User: Which surface does this minibinder cover on its target, a nucleic acid-binding protein from Streptomycetaceae?

Target: MTTDTEATVPQGQTLVWDTSPLLHAARADKVDILADIAAQWRGVPRRHVTTAAVLDEIEHHRLPVAGLDWLEVVHVDGLDELTALVEWMARVSGQKSNQGEATVLAWAEVHGAVAVVDDLDARRAARKAGLEVWGALRVVAESVKDGRTTEYAATVFVDALIDTGARYPCPRGGFVAWAKQNSLL

Starting binder: SKKKEEEKKQIIKKIKKFFKAFSKNGDDEETEENFKKFFERIIERFIKRMEKKEKREKKKKKKK

In silico complex, binder last:
Amino acid sequence: MTTDTEATVPQGQTLVWDTSPLLHAARADKVDILADIAAQWRGVPRRHVTTAAVLDEIEHHRLPVAGLDWLEVVHVDGLDELTALVEWMARVSGQKSNQGEATVLAWAEVHGAVAVVDDLDARRAARKAGLEVWGALRVVAESVKDGRTTEYAATVFVDALIDTGARYPCPRGGFVAWAKQNSLL
Amino acid sequence: SKKKEEEKKQIIKKIKKFFKAFSKNGDDEETEENFKKFFERIIERFIKRMEKKEKREKKKKKKK
């Protein structure tokens, strides 16, 4: 019972970015490369969003936000967004203060966007709630699949994130093998 | 307005429910205080947005 009767117009994917992938890309001094990797999906430009709460968290880590100007900054301040935020805060109210993460998930849910989140518990909660959620490694894998990034360049980029302390399910040098093993490539 | 007050009540009710469940878990005092400050800023922004929307609508009606 959808109202999808209008003529089909190609629509780009909207990604709402959590702190972790942005933080590690910033630590690696590769935010521009992340932007290039994520710029399109299946030949269509993406809309890139993050929340003010995520930017506050990045600034708390004493990292510059100047390289993040390719992201549209939004606030969770409408009724539907705040209602979702309260519920997501309850879902992700684990041990750590995950306010940015909750704003990302809330905004993504209300606006039909894909949340880019690496925390495994948050991703599990998002999937249970029916929300589309990607890890940063999937964003990289999709760029390789699209032919926008080589397997070598993707591996170098992922290794750089690992070298800053990012914890991924693949070892250094192992991105392509891991991605193929998990049907991402 | 009546609609604004009902929306405010709904959000406040949900936040109270969240903190009731949060306090039951016995989390540390610093974590609970951080959540309170976060929600206070969010609620404050929501109220300011609703007040600004009301002022714009009043100006439009007067200019006609």
């Amino acid at each position: 019972m959808t109202t999808d009767t209008e003529a089909t117009v190609p629509q780009g994917q909207t990604l709402v970015w959590d702190t972790s992938p942005l933080l590690h890309a910033a630590r690696a001094d590769k935010v521009d490369i992340l932007a290039d990797i994520a710029a399109q999906w299946r030949g269509v430009p993406r809309r890139h969003v993050t929340t003010a709460a995520v930017l506050d968290e990045i600034e708390h880590h004493r990292l510059p936000v100047a390289g993040l100007d390719w992201l549209e900054v939004v606030h969770v301040d409408g009724l539907d967004e705040l209602t979702a935020l309260v519920e997501w805060m309850a879902r992700v109210s684990g041990q750590k203060s995950n306010q940015g993460e909750a704003t990302v998930l809330a905004w993504a849910e209300v606006h039909g966007a894909v949340a880019v989140v690496d925390d495994l518990d948050a991703r599990r909660a998002a999937r249970k709630a029916g929300l589309e959620v990607w890890g940063a490694l999937r964003v990289v894998a999709e760029s390789v699949k699209d032919g926008r990034t080589t397997e070598y360049a993707a591996t170098v980029f992922v290794d750089a994130l690992i070298d800053t302390g990012a914890r991924y399910p693949c070892p250094r040098g192992g991105f392509v093998a891991w991605a193929k093993q998990n049907s991402l490539l | 307005s009546k609609k604004k007050e009902e929306e405010k009540k709904q959000i406040i009710k949900k936040i109270k429910k969240f903190f009731k469940a949060f306090s039951k878990n016995g989390d540390d005092e610093e974590t609970e205080e951080n959540f309170k400050k976060f929600f206070e800023r969010i609620i404050e922004r929501f109220i300011k947005r609703m007040e600004k929307k009301e002022k714009r609508e009043k100006k439009k009606k007067k200019k006609k």

Expert: Two binder helices cover a largely hydrophobic stretch of the target, including L79, L82, L85, V86 and M89, with polar H75 and D77 at one end and S93 and Q99 at the other. All structures and outcomes here are computed, not measured.

User: Assume F35L is introduced into the binder. Is binding predicted to drop?

Expert: No, it's predicted to rise sharply. Leucine on helix 2 touches target M89 and Q99 just as phenylalanine does, so the contacts don't explain the gain. This becomes the baseline.

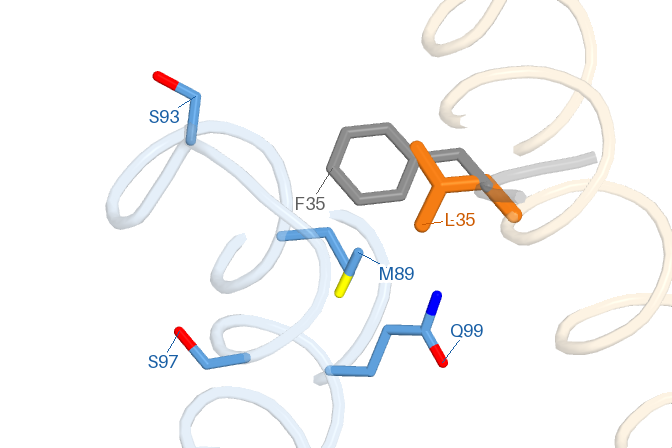
F35L near target M89, S93, S97 and Q99, with the old side chain gray, the new orange and target residues blue. Dashes in these pictures mark polar contacts in a single prediction; some don't hold up in repeat predictions, and the text doesn't count them.

User: If the baseline acquires F46L, which way does binding move?

Expert: Downward, most likely. On helix 2, phenylalanine lies against target G78, L79 and L82. Leucine misses L82, suggesting that the ring's reach matters. F46 stays.

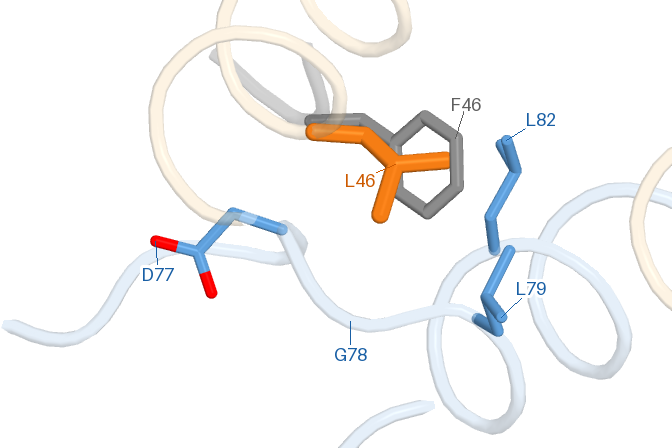
F46L near target G78, L79 and L82.

User: With R49K, does the binder hold on more firmly?

Expert: Yes, more firmly, by prediction. Both side chains form a salt bridge from helix 2 to target D77. Binder F39 gains contact with target M89, and binder R45 with D77, so lysine may let its neighbors settle better. R49K joins the baseline.

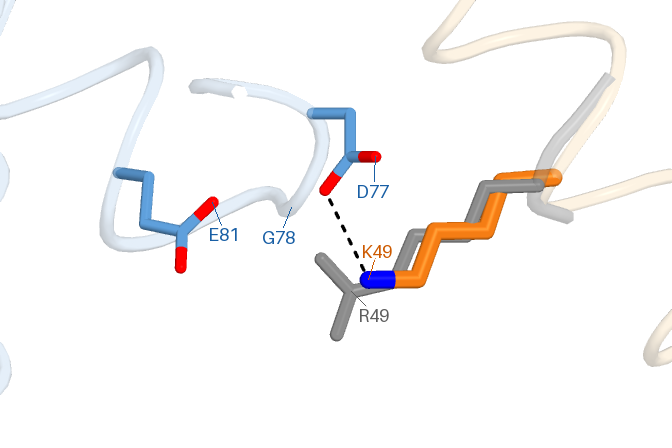
R49K near target D77, G78 and E81.

User: True or false: F18L favors binding over the baseline.

Expert: False; it's predicted to disfavor binding. This helix 1 position keeps target M89 and trades A90 for V86. Other contacts shift both ways, leaving no clear cause. The baseline stands.

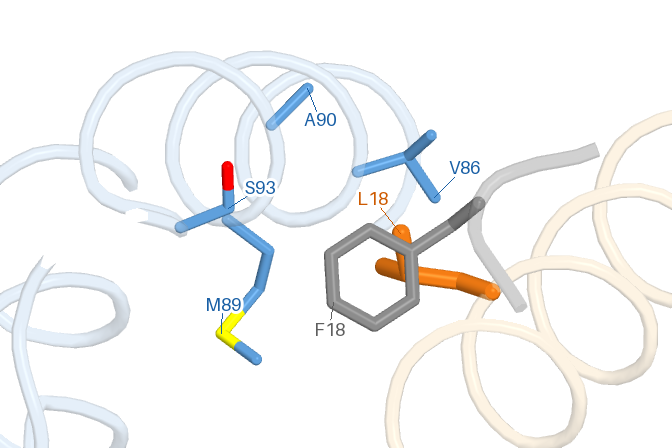
F18L near target V86, M89 and A90.

User: Assume K49I is introduced. Is binding predicted to drop?

Expert: Yes, steeply, and no reliable bound arrangement emerges. Isoleucine cannot reproduce lysine's salt bridge with target D77, plausibly an important anchor. K49 stays.

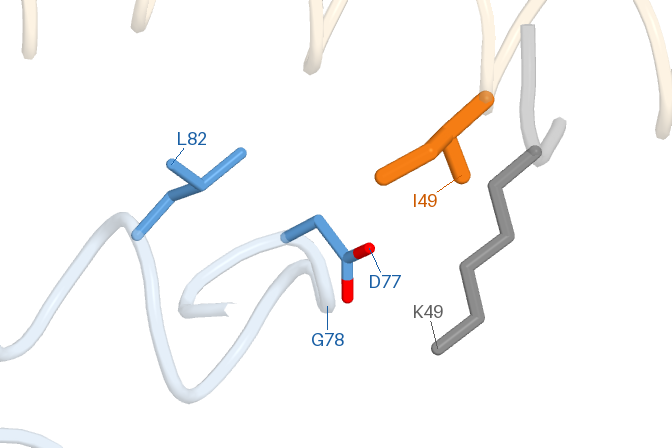
K49I near target D77, G78 and L82.

User: If the baseline acquires K14R+I42T, where does binding go?

Expert: Downward, most likely. On helix 1, arginine keeps target T83 and adds a salt bridge to E87. On helix 2, the smaller, polar threonine keeps target L82 but loses L85. Binder R45 also loses its bridge to target D77. Neither replacement can be blamed alone, and neither is kept.

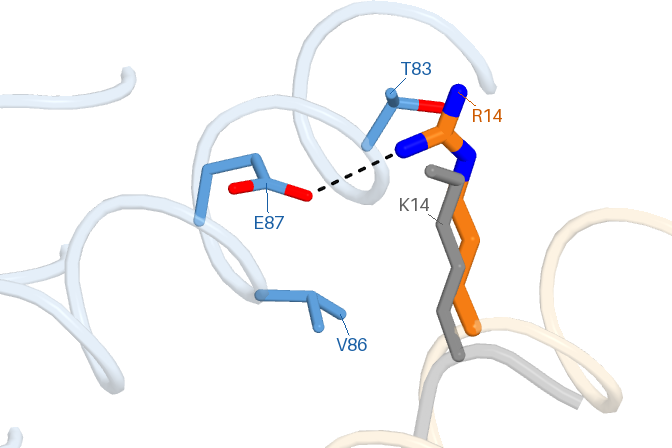
K14R near target T83, V86 and E87.

User: Does K14I give a firmer hold?

Expert: No, the predicted hold is weaker. Isoleucine retains target T83 and adds L82, but binder I11, F18 and F39 lose target L82, A90 and L85, respectively. Those losses may outweigh new contacts from binder Q10 and K17. K14 stays.

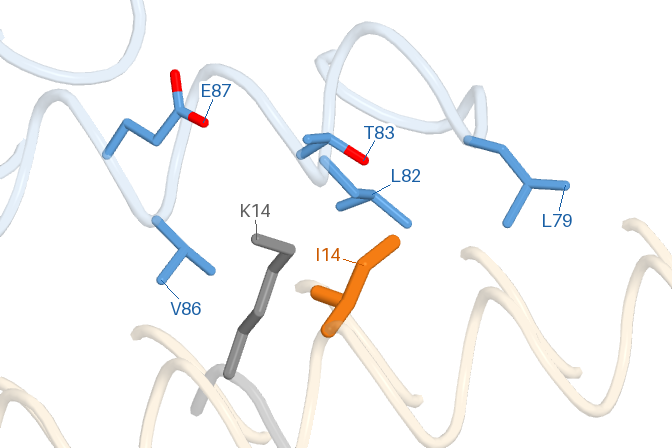
K14I near target L82, T83 and V86.

User: True or false: F39W favors binding.

Expert: False; modelled binding declines. Either ring on helix 2 meets target L85, V86 and M89. Tryptophan's bulk may nudge the binder, since its K14 leaves target T83, but the cause is uncertain. F39 stays.

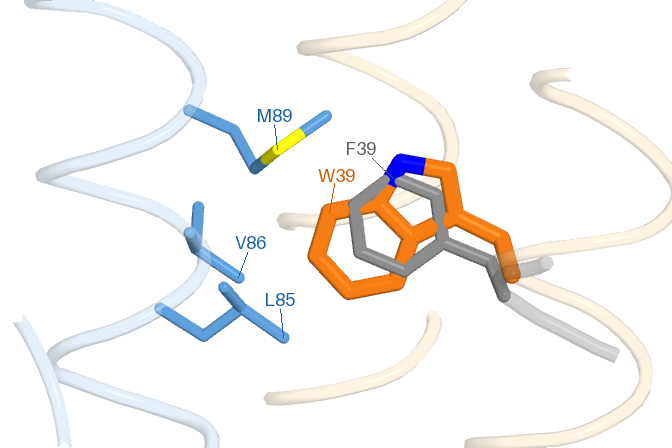
F39W near target L85, V86 and M89.

User: Assume I15M+K49E goes in. Is binding predicted to fall?

Expert: Yes, greatly, with no dependable placement of the binder. In the baseline, I15 on helix 1 only grazes target V86, while binder K49 pairs with target D77. Glutamate probably repels that aspartate, consistent with K49I, though this round doesn't separate the replacements. Both are discarded.

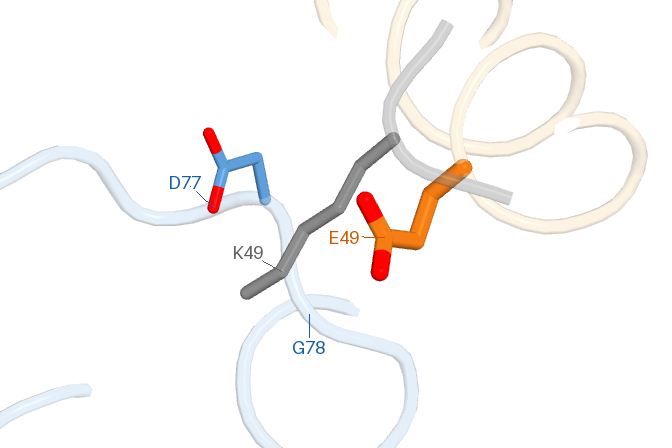
K49E near target D77 and G78.

User: If the baseline takes on F39E+F46W, which way does binding move?

Expert: Far downward, most likely, and the bound position is uncertain. Glutamate would put a charge against hydrophobic target L85, V86 and M89, while tryptophan might crowd target G78, L79 and L82. Either could hurt, and the baseline stands.

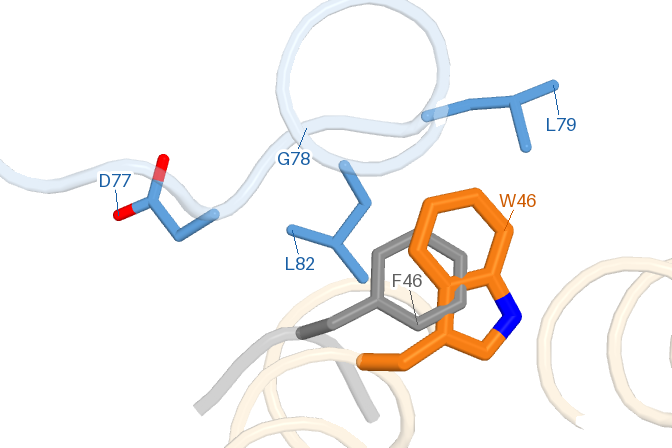
F46W, laid onto the earlier design's pose, near target G78, L79 and L82.

User: With R45L, is the grip firmer?

Expert: No, it's predicted to be much weaker, without a convincing complex. From helix 2, arginine hydrogen-bonds to target H75 and forms a salt bridge with D77. Leucine can do neither, which likely explains the loss. R45 stays.

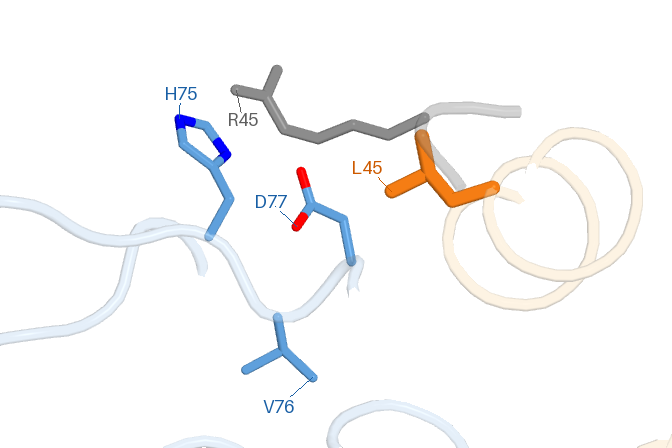
R45L near target H75, V76 and D77.

User: True or false: F38I+F46V favors binding.

Expert: False; predicted binding falls sharply. On helix 2, F38 reaches target L85, Q99 and T103, whereas isoleucine retains only Q99. Valine keeps the partners of F46 and adds target D77, but binder R45 loses its hydrogen bond and salt bridge. Shrinking both side chains may reseat the helix. Neither is kept.

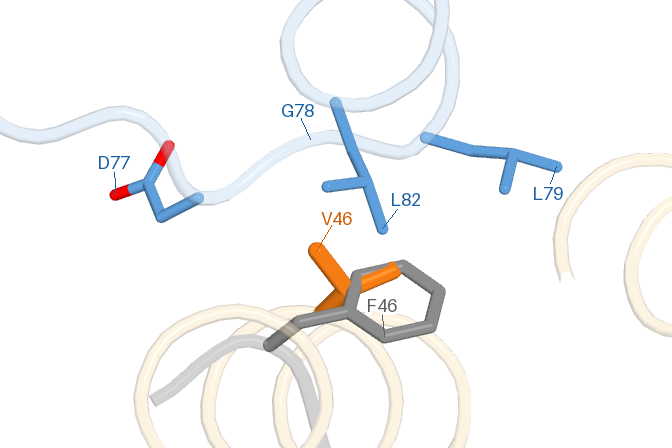
F46V near target D77, G78, L79 and L82.

User: Assume K14Q+F38D is introduced. Is a drop predicted?

Expert: Yes, a large one, with no trustworthy binding geometry. Glutamine removes a positive charge beside target T83, and aspartate substitutes a short acid for the ring against target L85, Q99 and T103. Burying that acid is plausibly costly, though its effect isn't isolated. The baseline stands.

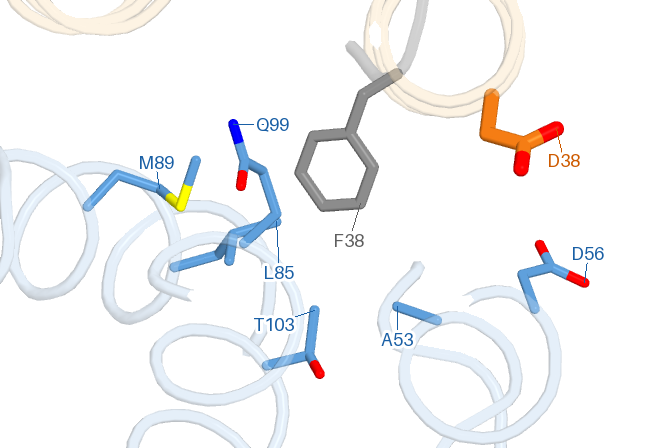
F38D near target D56, L85, Q99 and T103.

User: If the baseline acquires K14R+F38H, where does binding head?

Expert: Far downward, most likely; the binder again finds no reliable seat. Arginine preserves the charge near target T83, while histidine offers target L85 a smaller, more polar ring. Every pair that replaces F38 fares badly, suggesting without proving that phenylalanine matters. Both are dropped.

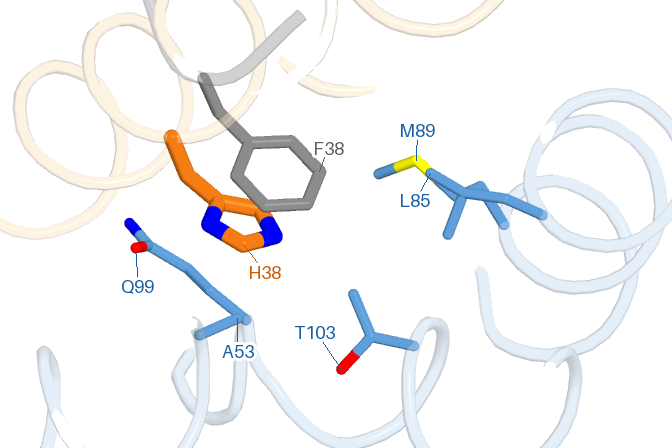
F38H near target L85, M89, Q99 and T103.

User: With F18L+D27Y, does the binder hold on more firmly?

Expert: Yes, more firmly, as modelled. In the binder's loop, D27 has no lasting target contact, whereas tyrosine lies against target K96 and S97 and hydrogen-bonds to the backbone of G94. Leucine again trades target A90 for V86, and binder F22 gains target M89 and S93. Since F18L alone does worse on this same baseline, the gain likely comes from tyrosine extending the interface, by itself or together with leucine. Both join the baseline.

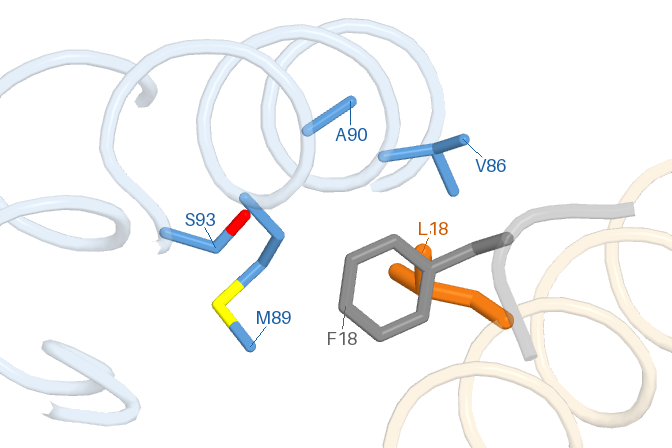
F18L near target V86, M89, A90 and S93.

User: True or false: I15M+F22Y favors binding over that baseline.

Expert: True, by prediction. On helix 1, flexible methionine meets target L85 and V86 in place of isoleucine's L82. Tyrosine keeps target M89 and S93, adds S97 and hydrogen-bonds to the M89 backbone, which phenylalanine's ring cannot do. Binder N25 also gains a hydrogen bond to target S93. Either replacement may contribute, and both are kept.

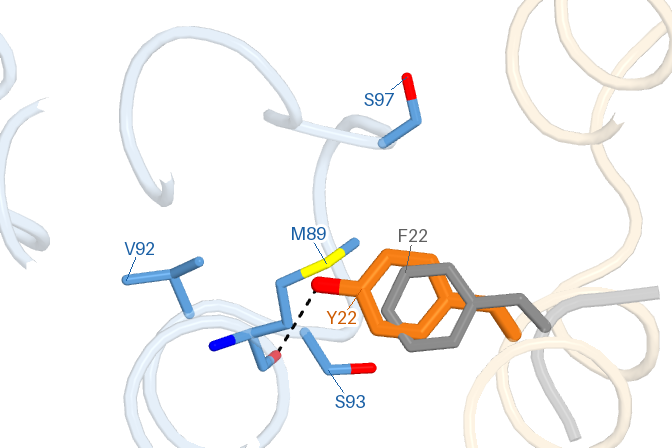
F22Y near target M89, V92, S93 and S97.

User: Which design is best overall?

Expert: The one carrying I15M+F18L+F22Y+D27Y+F35L+R49K, which is predicted to bind far better than the start, with a confidently modelled interface.

Final binder: SKKKEEEKKQIIKKMKKLFKAYSKNGYDEETEENLKKFFERIIERFIKKMEKKEKREKKKKKKK

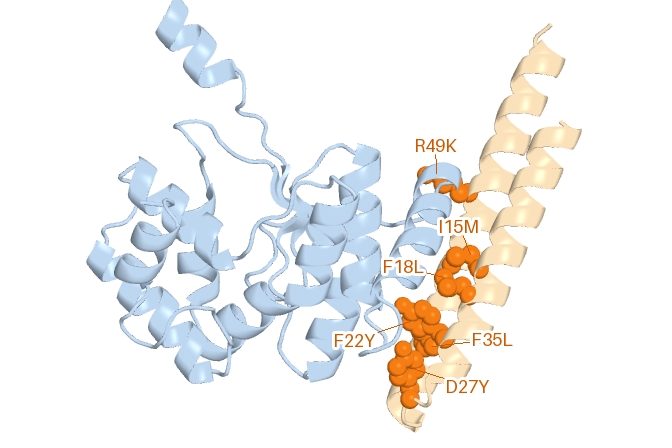
The final complex, with the target pale blue, the binder pale orange and side chains that differ from the start as orange spheres.

User: What does this target want from a binder?

Expert: The predictions favor a hydrophobic middle with polar anchors at both ends. At one end, binder R45 and K49 supply positive charge to target D77, with R45 also hydrogen-bonding to H75.

In the middle, they favor phenylalanine at binder positions 38, 39 and 46 and leucine at 35, with I11, K14, M15, L18 and I42 lining the target helix. At the other end, they favor binder Y22 and Y27, whose rings offer packing and hydroxyls around target M89 to S97. The evidence for positions 15, 22, 27, 38 and 42 comes from paired replacements.

They disfavor losing the positive charge at 45 or 49, shortening F46, enlarging F39 or putting isoleucine at 14, and probably also placing polar or acidic side chains at 38, 39 or 42.